# Reading an interface residue by residue: a minibinder for TerB

Our target is the tellurite resistance protein TerB, from Flavobacteriaceae.

Target sequence: MKPSQNTIISFYENLGKLFYAIAAADNVVEDVEFNVLKETVKNKWTKIDHIDDDFHSDAAYQIETVFDWLNNEGFSDSKTCYNEFIDFKREHPSLFTEETKSLIIQTATKIAASVADLNKSELMLVAKLSIEFKKTD

Starting minibinder sequence: SEAEERRLLAEFARDANAFVDRLVAEGDPQAKPKLRAHLLRFVEAVGPEDDEFTERAVDIYLEQMRRLRRLIREKAAQ

Computed backbone of the complex, before any changes:
Amino acid sequence: MKPSQNTIISFYENLGKLFYAIAAADNVVEDVEFNVLKETVKNKWTKIDHIDDDFHSDAAYQIETVFDWLNNEGFSDSKTCYNEFIDFKREHPSLFTEETKSLIIQTATKIAASVADLNKSELMLVAKLSIEFKKTD
Amino acid sequence: SEAEERRLLAEFARDANAFVDRLVAEGDPQAKPKLRAHLLRFVEAVGPEDDEFTERAVDIYLEQMRRLRRLIREKAAQ
């Protein structure tokens, strides 16, 4: 079944939640983490071609919009955002192809590495995400 | 079992230590992402439901990443 435009928008919004959860794992989001996300959205996420959406490249910018909104609220909990993403992934497994899973891991890893490769909290979430993507639903 | 997990973590630590030495000796410009990928491959292969096991693997990685950064810096100063 082809996803609705609302489902595609929700896909990108939930990616914003995920990347925020990773960046905020130690309760500190650095400007460089947001900048890395923005560059990756512009260069990679706007160009994935297997999501059937008339405006999918424009919708991909919801990733950084949601990330920025969560970061500015000051009340957003990393664990809650991560769990919401996992719930969405489990409800919509067909949206998570091997190509999108690979790009998600690449993006998450770039964010975690942008501050320092020594951030344990962020790396723990990237490791848990990688294990989750190996599970069969 | 705990004994098997300790053995796997010990092997990972030895392998990561040797891997860092090789990456430094080769002057690999991708040394840091390769060490990170080594961790991810290890935790994926074991497939633990056990956050404690994953945390121990991450701790080993962090020790080796600190070592890698130091060795790269020392080599550049020569």

Every structure here is predicted, and every change in binding is computed from those structures rather than measured.

## 1. Leu62→Glu

We begin on the binder's third helix with Leu62→Glu, replacing a leucine that rests against the target's Leu118 and Lys120. Compared with the starting design, our reference, it produces equivalent predicted binding.

The glutamate keeps Lys120 and lets go of Leu118. Perhaps a negative charge near the lysine makes up for the lost hydrophobic contact. We carry a substitution forward only when it improves on the reference, so leucine stays.

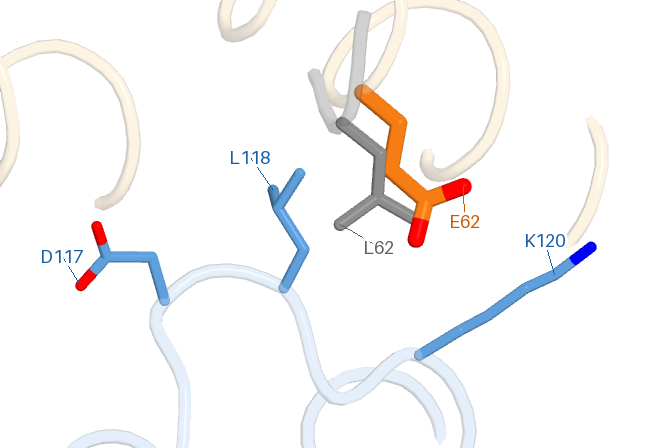
Leu62→Glu, with the old side chain in gray, the new one in orange, and the target's Asp117, Leu118 and Lys120 in blue. Here and below, any dashes link polar atoms that lie close in one sampled model; only those that persist from model to model count as bonds in the text.

## 2. Asp59→Gln

One turn back, Asp59→Gln takes the charge off a residue that forms a salt bridge with the target's Lys120. This variant is expected to keep the affinity of the reference.

Glutamine only grazes the lysine. The bridge may be worth little because water competes for exposed charges, or because the binder's Glu55 also pairs with Lys120.

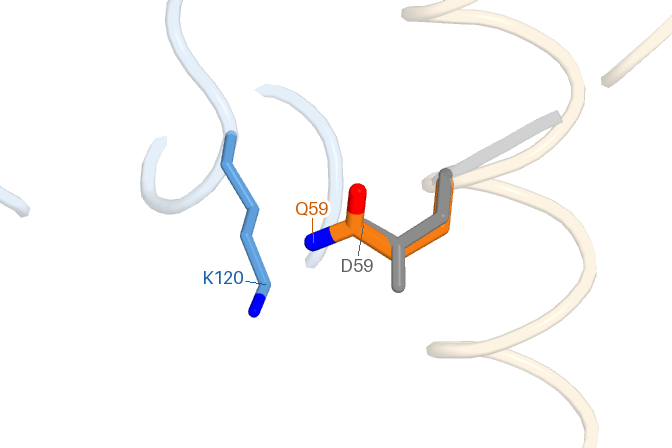
Asp59→Gln beside the target's Lys120.

## 3. Gly47→Gln

Now we move to the loop between the binder's second and third helices, where Gly47 has no lasting contact with TerB. For predicted binding, Gly47→Gln is strongly beneficial, and the variant becomes our reference.

Glutamine forms a hydrogen bond to the backbone of the target's Ile131. Glycine has no side chain to offer, so the likely gain is reach: the loop can now take part in the interface.

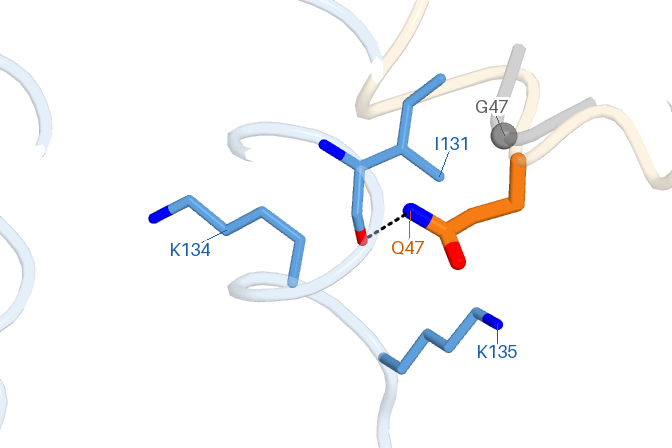
Gly47→Gln with the target's Ile131, Lys134 and Lys135.

## 4. Glu44→Asn

On the binder's second helix, Glu44 hydrogen-bonds to the target's Ser130 and lies against both that serine and Lys134. With Glu44→Asn, the modelled affinity stays about where it was.

Asparagine preserves these contacts, so the charge seems dispensable. Notice that the binder's Leu39 leaves the target's Leu123 and our Gln47 loses its hydrogen bond, at no evident cost. That bond may therefore be only part of what Gln47 contributes.

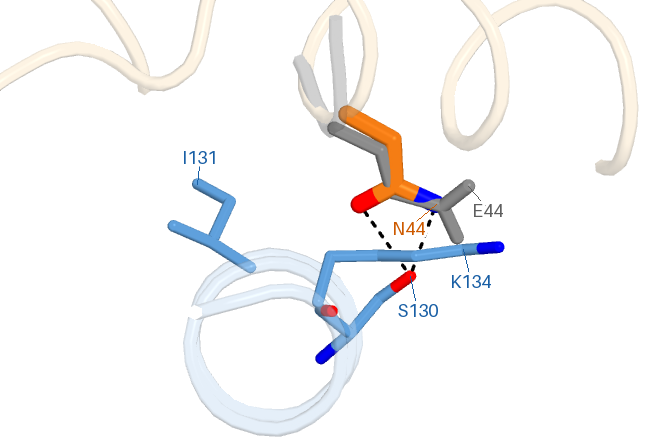
Glu44→Asn with the target's Ser130, Ile131 and Lys134.

## 5. Glu55→Pro

Glu55, in the binder's third helix, leans on the target's Met124 and Lys120 and forms a salt bridge with the lysine. Compared with the reference, Glu55→Pro produces much looser predicted binding.

This variant cannot be reliably placed on the target, so we have no new contacts to read. Proline lacks the backbone hydrogen that a helix uses for bonding, and it plausibly distorts this stretch.

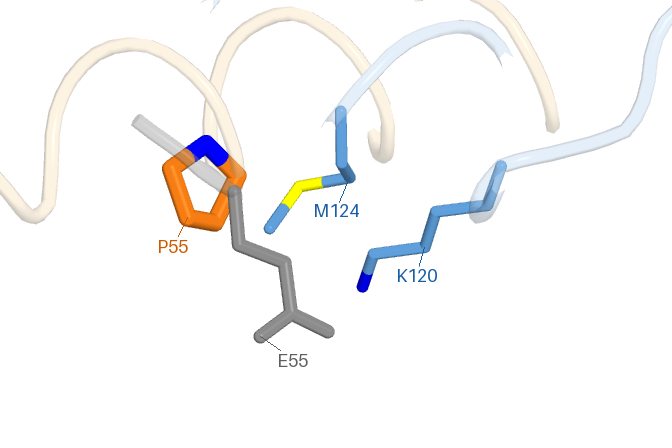
Glu55→Pro with the target's Lys120 and Met124.

## 6. Leu62→Tyr

Let's return to the binder's Leu62, against the target's Leu118 and Lys120, and make it aromatic. The Leu62→Tyr variant is predicted to lose a great deal of affinity.

Yet tyrosine touches the target's Leu118, Lys120 and Leu123, and hydrogen-bonds to the backbone of Leu118, Asn119 and Lys120. Meanwhile, the binder's Arg36 loses its salt bridge to the target's Asp117, and our Met65 leaves both Asp117 and Leu118. Accommodating tyrosine may cost more than its new bonds repay.

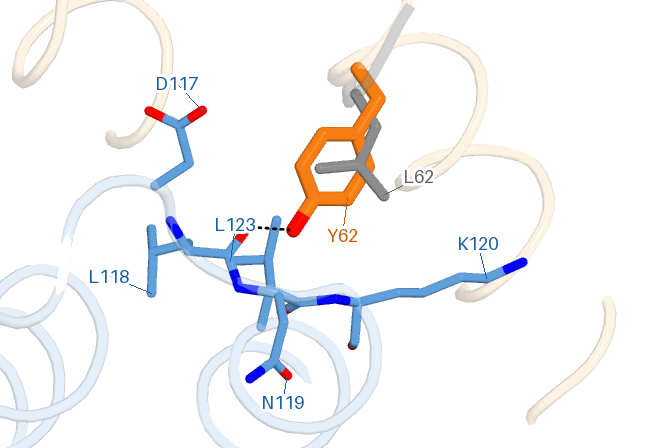
Leu62→Tyr among the target's Asp117, Leu118, Asn119, Lys120 and Leu123.

## 7. Glu44→Tyr/Gln47→Thr

This step replaces the binder's Glu44, which bonds to the target's Ser130 and touches Lys134, and its Gln47, which bonds to the target's backbone at Ile131. For computed binding, Glu44→Tyr/Gln47→Thr is severely detrimental.

Tyrosine now meets the target's Ile105 and Val126 and hydrogen-bonds to Thr109, while its backbone bonds to Lys134. Threonine hardly reaches Ile131, and the binder's Arg36 loses its salt bridge. Losing the original hydrogen bonds is a plausible cause, but we cannot separate the two substitutions.

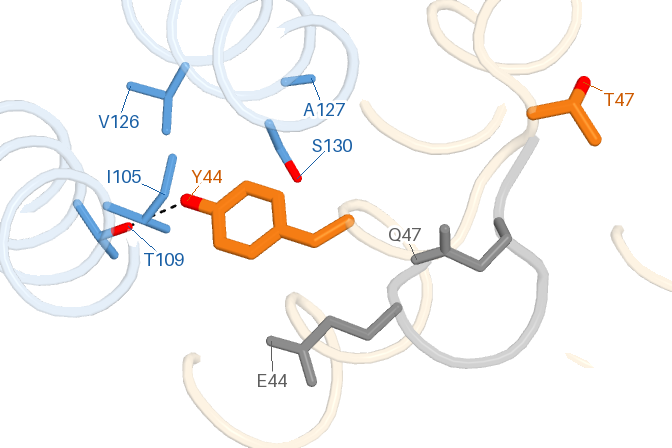
Glu44→Tyr/Gln47→Thr, with the old binder laid onto the new pose, near the target's Ile105, Thr109, Val126, Ala127 and Ser130.

## 8. Glu44→Leu

Here the binder's Glu44, hydrogen-bonded to the target's Ser130 and resting on Lys134, changes alone. With Glu44→Leu, the predicted affinity falls.

Leucine still touches both residues but cannot bond to the serine, and our Gln47 loses its hydrogen bond too. Remember that asparagine also cost Gln47 that bond, without penalty. The comparison points to the polar contact with Ser130 as the thing that matters here.

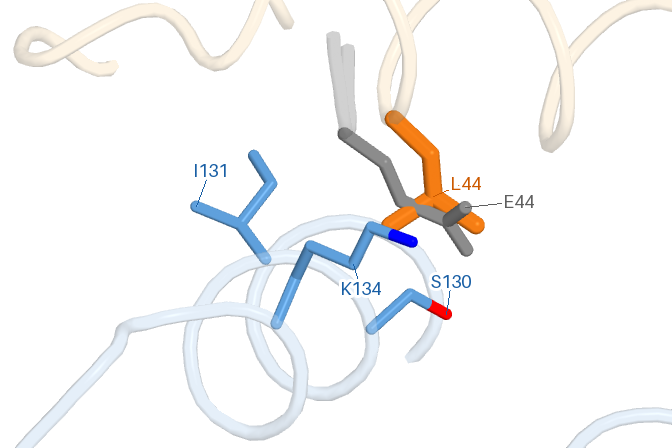
Glu44→Leu with the target's Ser130, Ile131 and Lys134.

## 9. Lys32→Gly/Leu40→Tyr

Both of these positions lie on the binder's second helix. Lys32 just brushes the target's Asp117, while Leu40 sits on the target's Val126 and Ala127. Against the reference, Lys32→Gly/Leu40→Tyr produces roughly equivalent modelled binding.

Glycine makes no lasting contact, and tyrosine keeps only Val126. The binder's Leu62 picks up the target's Leu123, while Asp117 loses its bridge to our Arg36 and its contact with our Met65. Position 40 seems to accept a large ring, although the two substitutions could be offsetting each other.

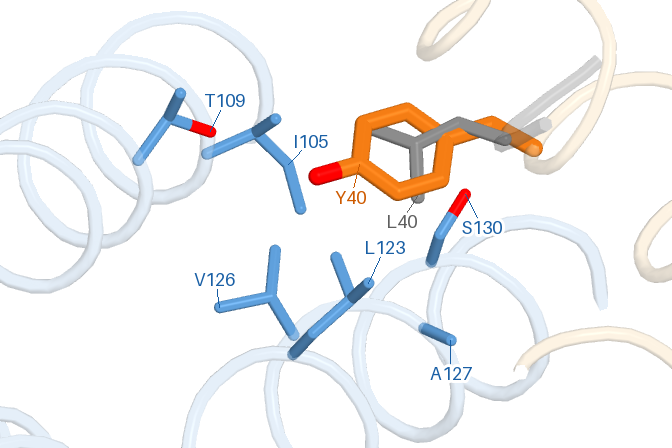
Leu40→Tyr with the target's Ile105, Thr109, Leu123, Val126, Ala127 and Ser130.

## 10. Gln47→Ser/Glu55→Phe

Next we shorten the binder's Gln47, which bonds to the target's Ile131 backbone, and put a ring in place of its Glu55, which meets the target's Lys120 and Met124. The Gln47→Ser/Glu55→Phe variant is expected to lose affinity.

Serine only skims the target's Ile131 and Lys134. Phenylalanine keeps both of glutamate's neighbours, without the salt bridge. Elsewhere, our Asp51 gains Met124 and our Val58 leaves the target's Leu123. The shorter reach at position 47 is a reasonable suspect, though this step does not isolate it.

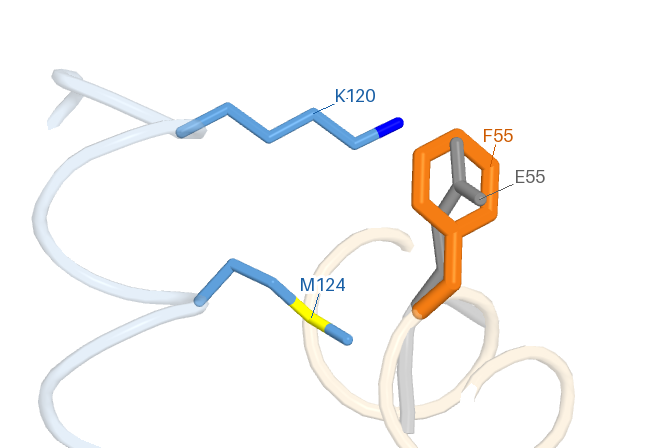
Glu55→Phe with the target's Lys120 and Met124.

## 11. Leu62→Phe

What about a ring without a hydroxyl in place of the binder's Leu62, beside the target's Leu118 and Lys120? For predicted binding, Leu62→Phe is neutral.

Phenylalanine contacts the target's Asn119, Lys120 and Leu123, and our Arg36 now touches Leu118. The Arg36 salt bridge and the contacts of our Met65 disappear, just as they do with tyrosine, so those losses alone cannot explain step 6. Suspicion shifts to tyrosine's hydroxyl, which may be costly to bury against the target's backbone.

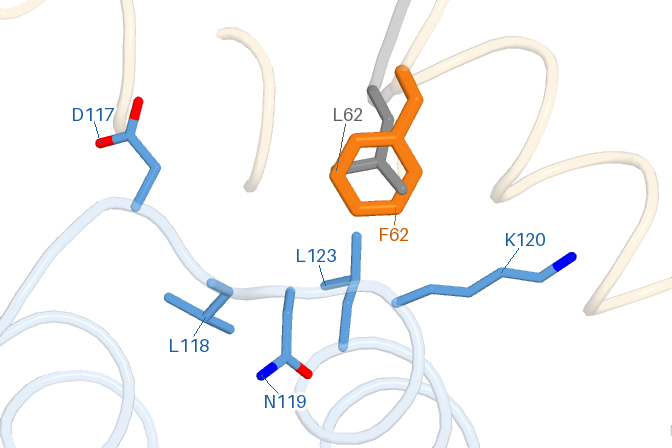
Leu62→Phe among the target's Asp117, Leu118, Asn119, Lys120 and Leu123.

## 12. Leu40→Thr

The binder's Leu40 covers the target's Val126 and Ala127, a small nonpolar patch on a helix. With Leu40→Thr, the computed affinity falls sharply.

Threonine manages only a faint contact with the target's Ser130. Along our second helix, Arg36 loses its salt bridge, Leu39 its contact with the target's Leu123, and Glu44 its hydrogen bond, although our Leu62 gains Leu123. Threonine is probably too short and polar to cover the patch, which may unseat its neighbours.

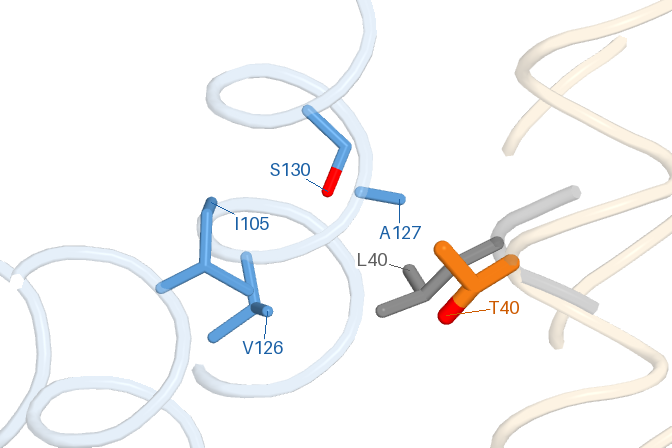
Leu40→Thr with the target's Ile105, Val126, Ala127 and Ser130.

## 13. Glu55→Lys

Now we reverse a charge. The binder's Glu55 pairs with the target's Lys120 and also lies against Met124. Compared with the reference, Glu55→Lys produces equivalent predicted binding.

The new lysine gives up Lys120 but keeps Met124, which our Asp51 now touches as well. So this salt bridge also looks dispensable, which supports the idea that proline's trouble lies in the backbone.

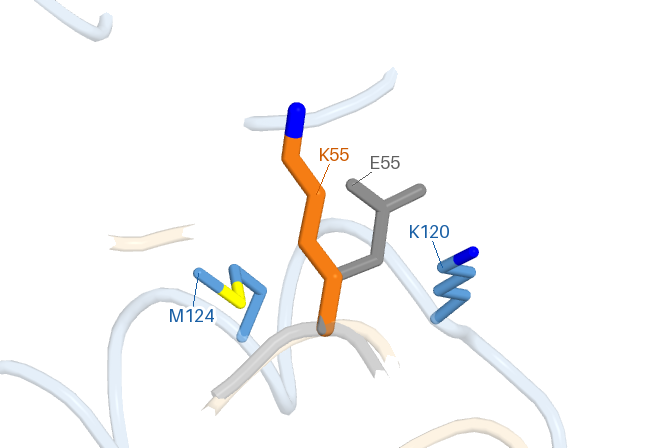
Glu55→Lys with the target's Lys120 and Met124.

## 14. Leu40→Glu

Back at the binder's Leu40, over the target's Val126 and Ala127, we try a charged side chain with more reach than threonine. The Leu40→Glu variant is predicted to lose much of its affinity.

Glutamate makes only glancing contact with the target's Thr109, Val126 and Ser130. Our Leu62 again gains the target's Leu123, but Arg36 loses its bridge, Glu44 its hydrogen bond and Met65 its contact with the target's Asp117. Taken together, the variants suggest that position 40 needs hydrophobic bulk.

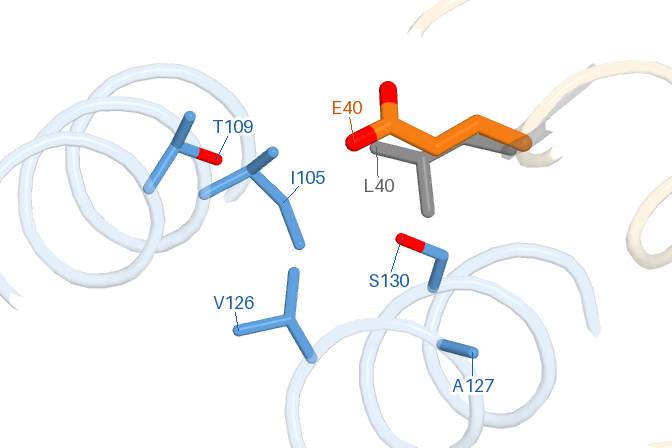
Leu40→Glu with the target's Ile105, Thr109, Val126, Ala127 and Ser130.

## 15. Val58→Trp

Val58, on the binder's third helix, nestles against the target's Leu123 and Met124. For modelled binding, Val58→Trp is highly detrimental.

No trustworthy arrangement of the complex emerges, so contacts cannot tell us why. The simplest inference is crowding: valine sits in the middle of the interface, and tryptophan may hold the two surfaces apart.

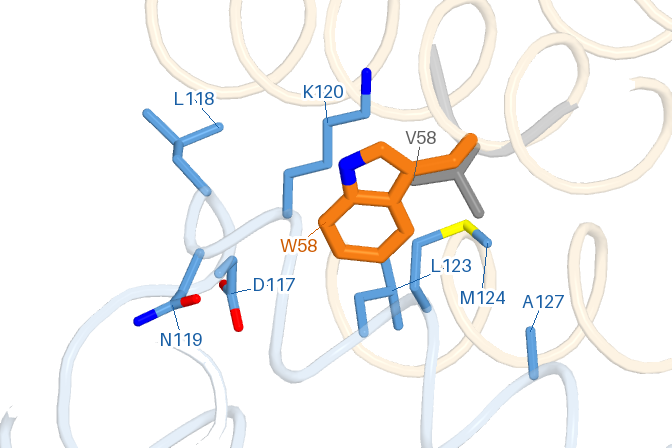
Val58→Trp, laid onto the earlier design's pose, with target residues including Lys120, Leu123, Met124 and Ala127.

## 16. Lys32→Gln/Met65→Val

These two binder positions face the same stretch of TerB. Lys32, from our second helix, brushes the target's Asp117, and Met65, from our third, rests on Asp117 and Leu118. With Lys32→Gln/Met65→Val, the predicted affinity rises, and both join Gln47 in the reference.

Gln32 hydrogen-bonds to Asp117 and to the backbone of the target's Ala116, while valine touches Leu118 only lightly. Our Leu62 gains the target's Leu123, and our Arg66 leaves Leu118. The new hydrogen bonds are an attractive explanation, but neither substitution is tested alone, so the credit belongs to the pair.

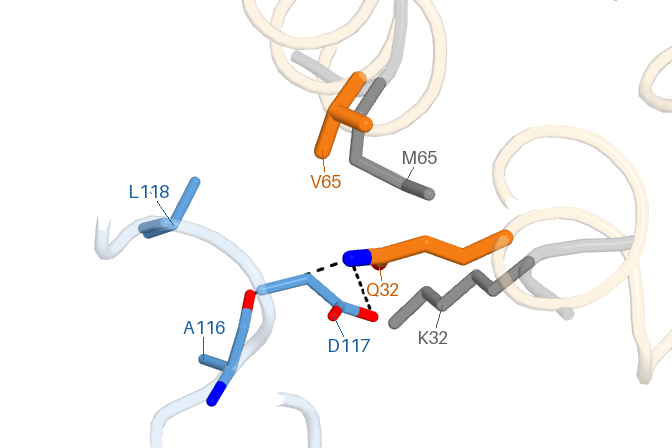
Lys32→Gln/Met65→Val with the target's Ala116, Asp117 and Leu118.

## 17. Gln47→Phe/Glu55→Ala

Again we replace the binder's Gln47, bonded to the target's Ile131 backbone, together with its Glu55, which meets the target's Lys120 and Met124. Compared with the new reference, Gln47→Phe/Glu55→Ala produces far looser computed binding.

Phenylalanine only grazes the target's Lys134, alanine keeps just Met124, and our Leu40 slips off the target's Val126. Since step 13 gives up the Glu55 bridge without penalty, position 47 is the likelier cause, although alanine's small size could contribute.

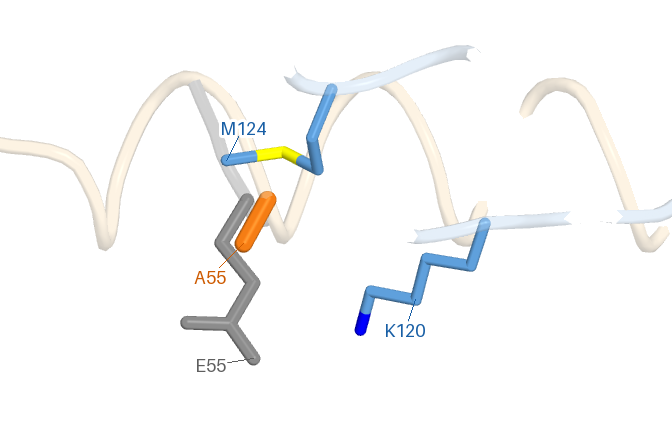
Glu55→Ala with the target's Lys120 and Met124.

## 18. Gln32→Glu/Gln47→Gly

Here two binder glutamines change: Gln32, which bonds to the target's Ala116 and Asp117, and Gln47, which bonds to the target's Ile131. The Gln32→Glu/Gln47→Gly variant is expected to lose affinity.

Glutamate only skims the target's Leu118, and glycine holds on to nothing. Our Glu44 leaves the target's Lys134, while our Arg66 regains Leu118. A cost for restoring glycine fits step 3. Glutamate also lacks the amide's hydrogen-bond donor and may be repelled by Asp117, but its share of the loss is unknown.

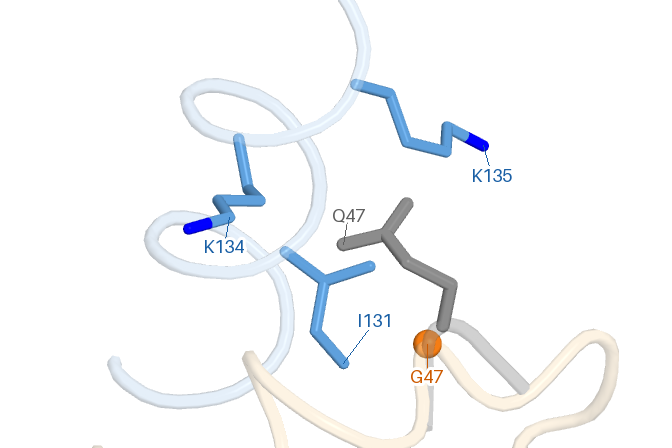
Gln47→Gly with the target's Ile131, Lys134 and Lys135.

## 19. Arg36→Met

Arg36, on the binder's second helix, lies against the target's Thr109 and Asp117 and forms a salt bridge with the aspartate. For predicted binding, Arg36→Met is beneficial, and we carry it forward.

Methionine gives up Asp117, keeps Thr109, and reaches the target's Leu123 and Val126. A flexible nonpolar chain probably gains more by covering that hydrophobic surface than arginine gains from its charge pair.

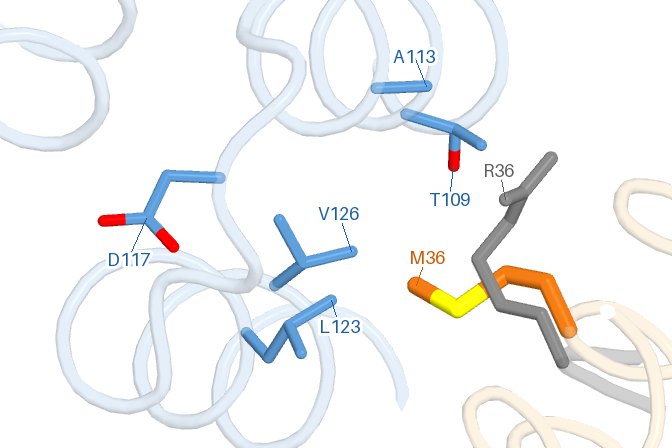
Arg36→Met with the target's Thr109, Ala113, Asp117, Leu123 and Val126.

## The best design and what TerB wants

The best design of the series carries Lys32→Gln/Arg36→Met/Gly47→Gln/Met65→Val. It is predicted to bind far better than the start, and its interface is modelled with confidence.

Final sequence: SEAEERRLLAEFARDANAFVDRLVAEGDPQAQPKLMAHLLRFVEAVQPEDDEFTERAVDIYLEQVRRLRRLIREKAAQ

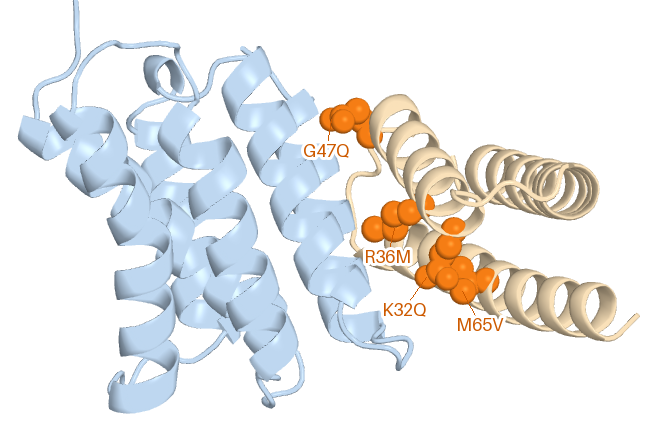
The whole final complex, with the target in pale blue, the binder in pale orange, and the side chains that differ from the start as orange spheres.

So what should we take away? At the centre, the predictions favor nonpolar cover for the target's Leu123, Met124, Val126 and Ala127. On the binder, that means methionine at 36, a bulky hydrophobic residue such as leucine at 40, and a compact one such as valine at 58. Our Thr54 and Tyr61 also touch this surface, though no step tests them.

Around that centre, they favor hydrogen-bonding side chains: glutamine at binder position 47 for the target's Ile131 backbone, glutamate or asparagine at 44 for its Ser130, and glutamine at 32, together with valine at 65, for the stretch from its Ala116 to Leu118. The salt bridges we test seem to matter less. Those from binder positions 55 and 59 can each be given up separately, and the one from 36 is better traded for hydrophobic contact.

Within the binder, the predictions argue against threonine or glutamate at 40, leucine at 44, proline at 55 and tryptophan at 58, and every variant that replaces Gln47 fares worse, though always alongside another substitution. Position 62 accepts leucine, glutamate or phenylalanine, but tyrosine is strongly disfavored there, despite the hydrogen bonds it adds.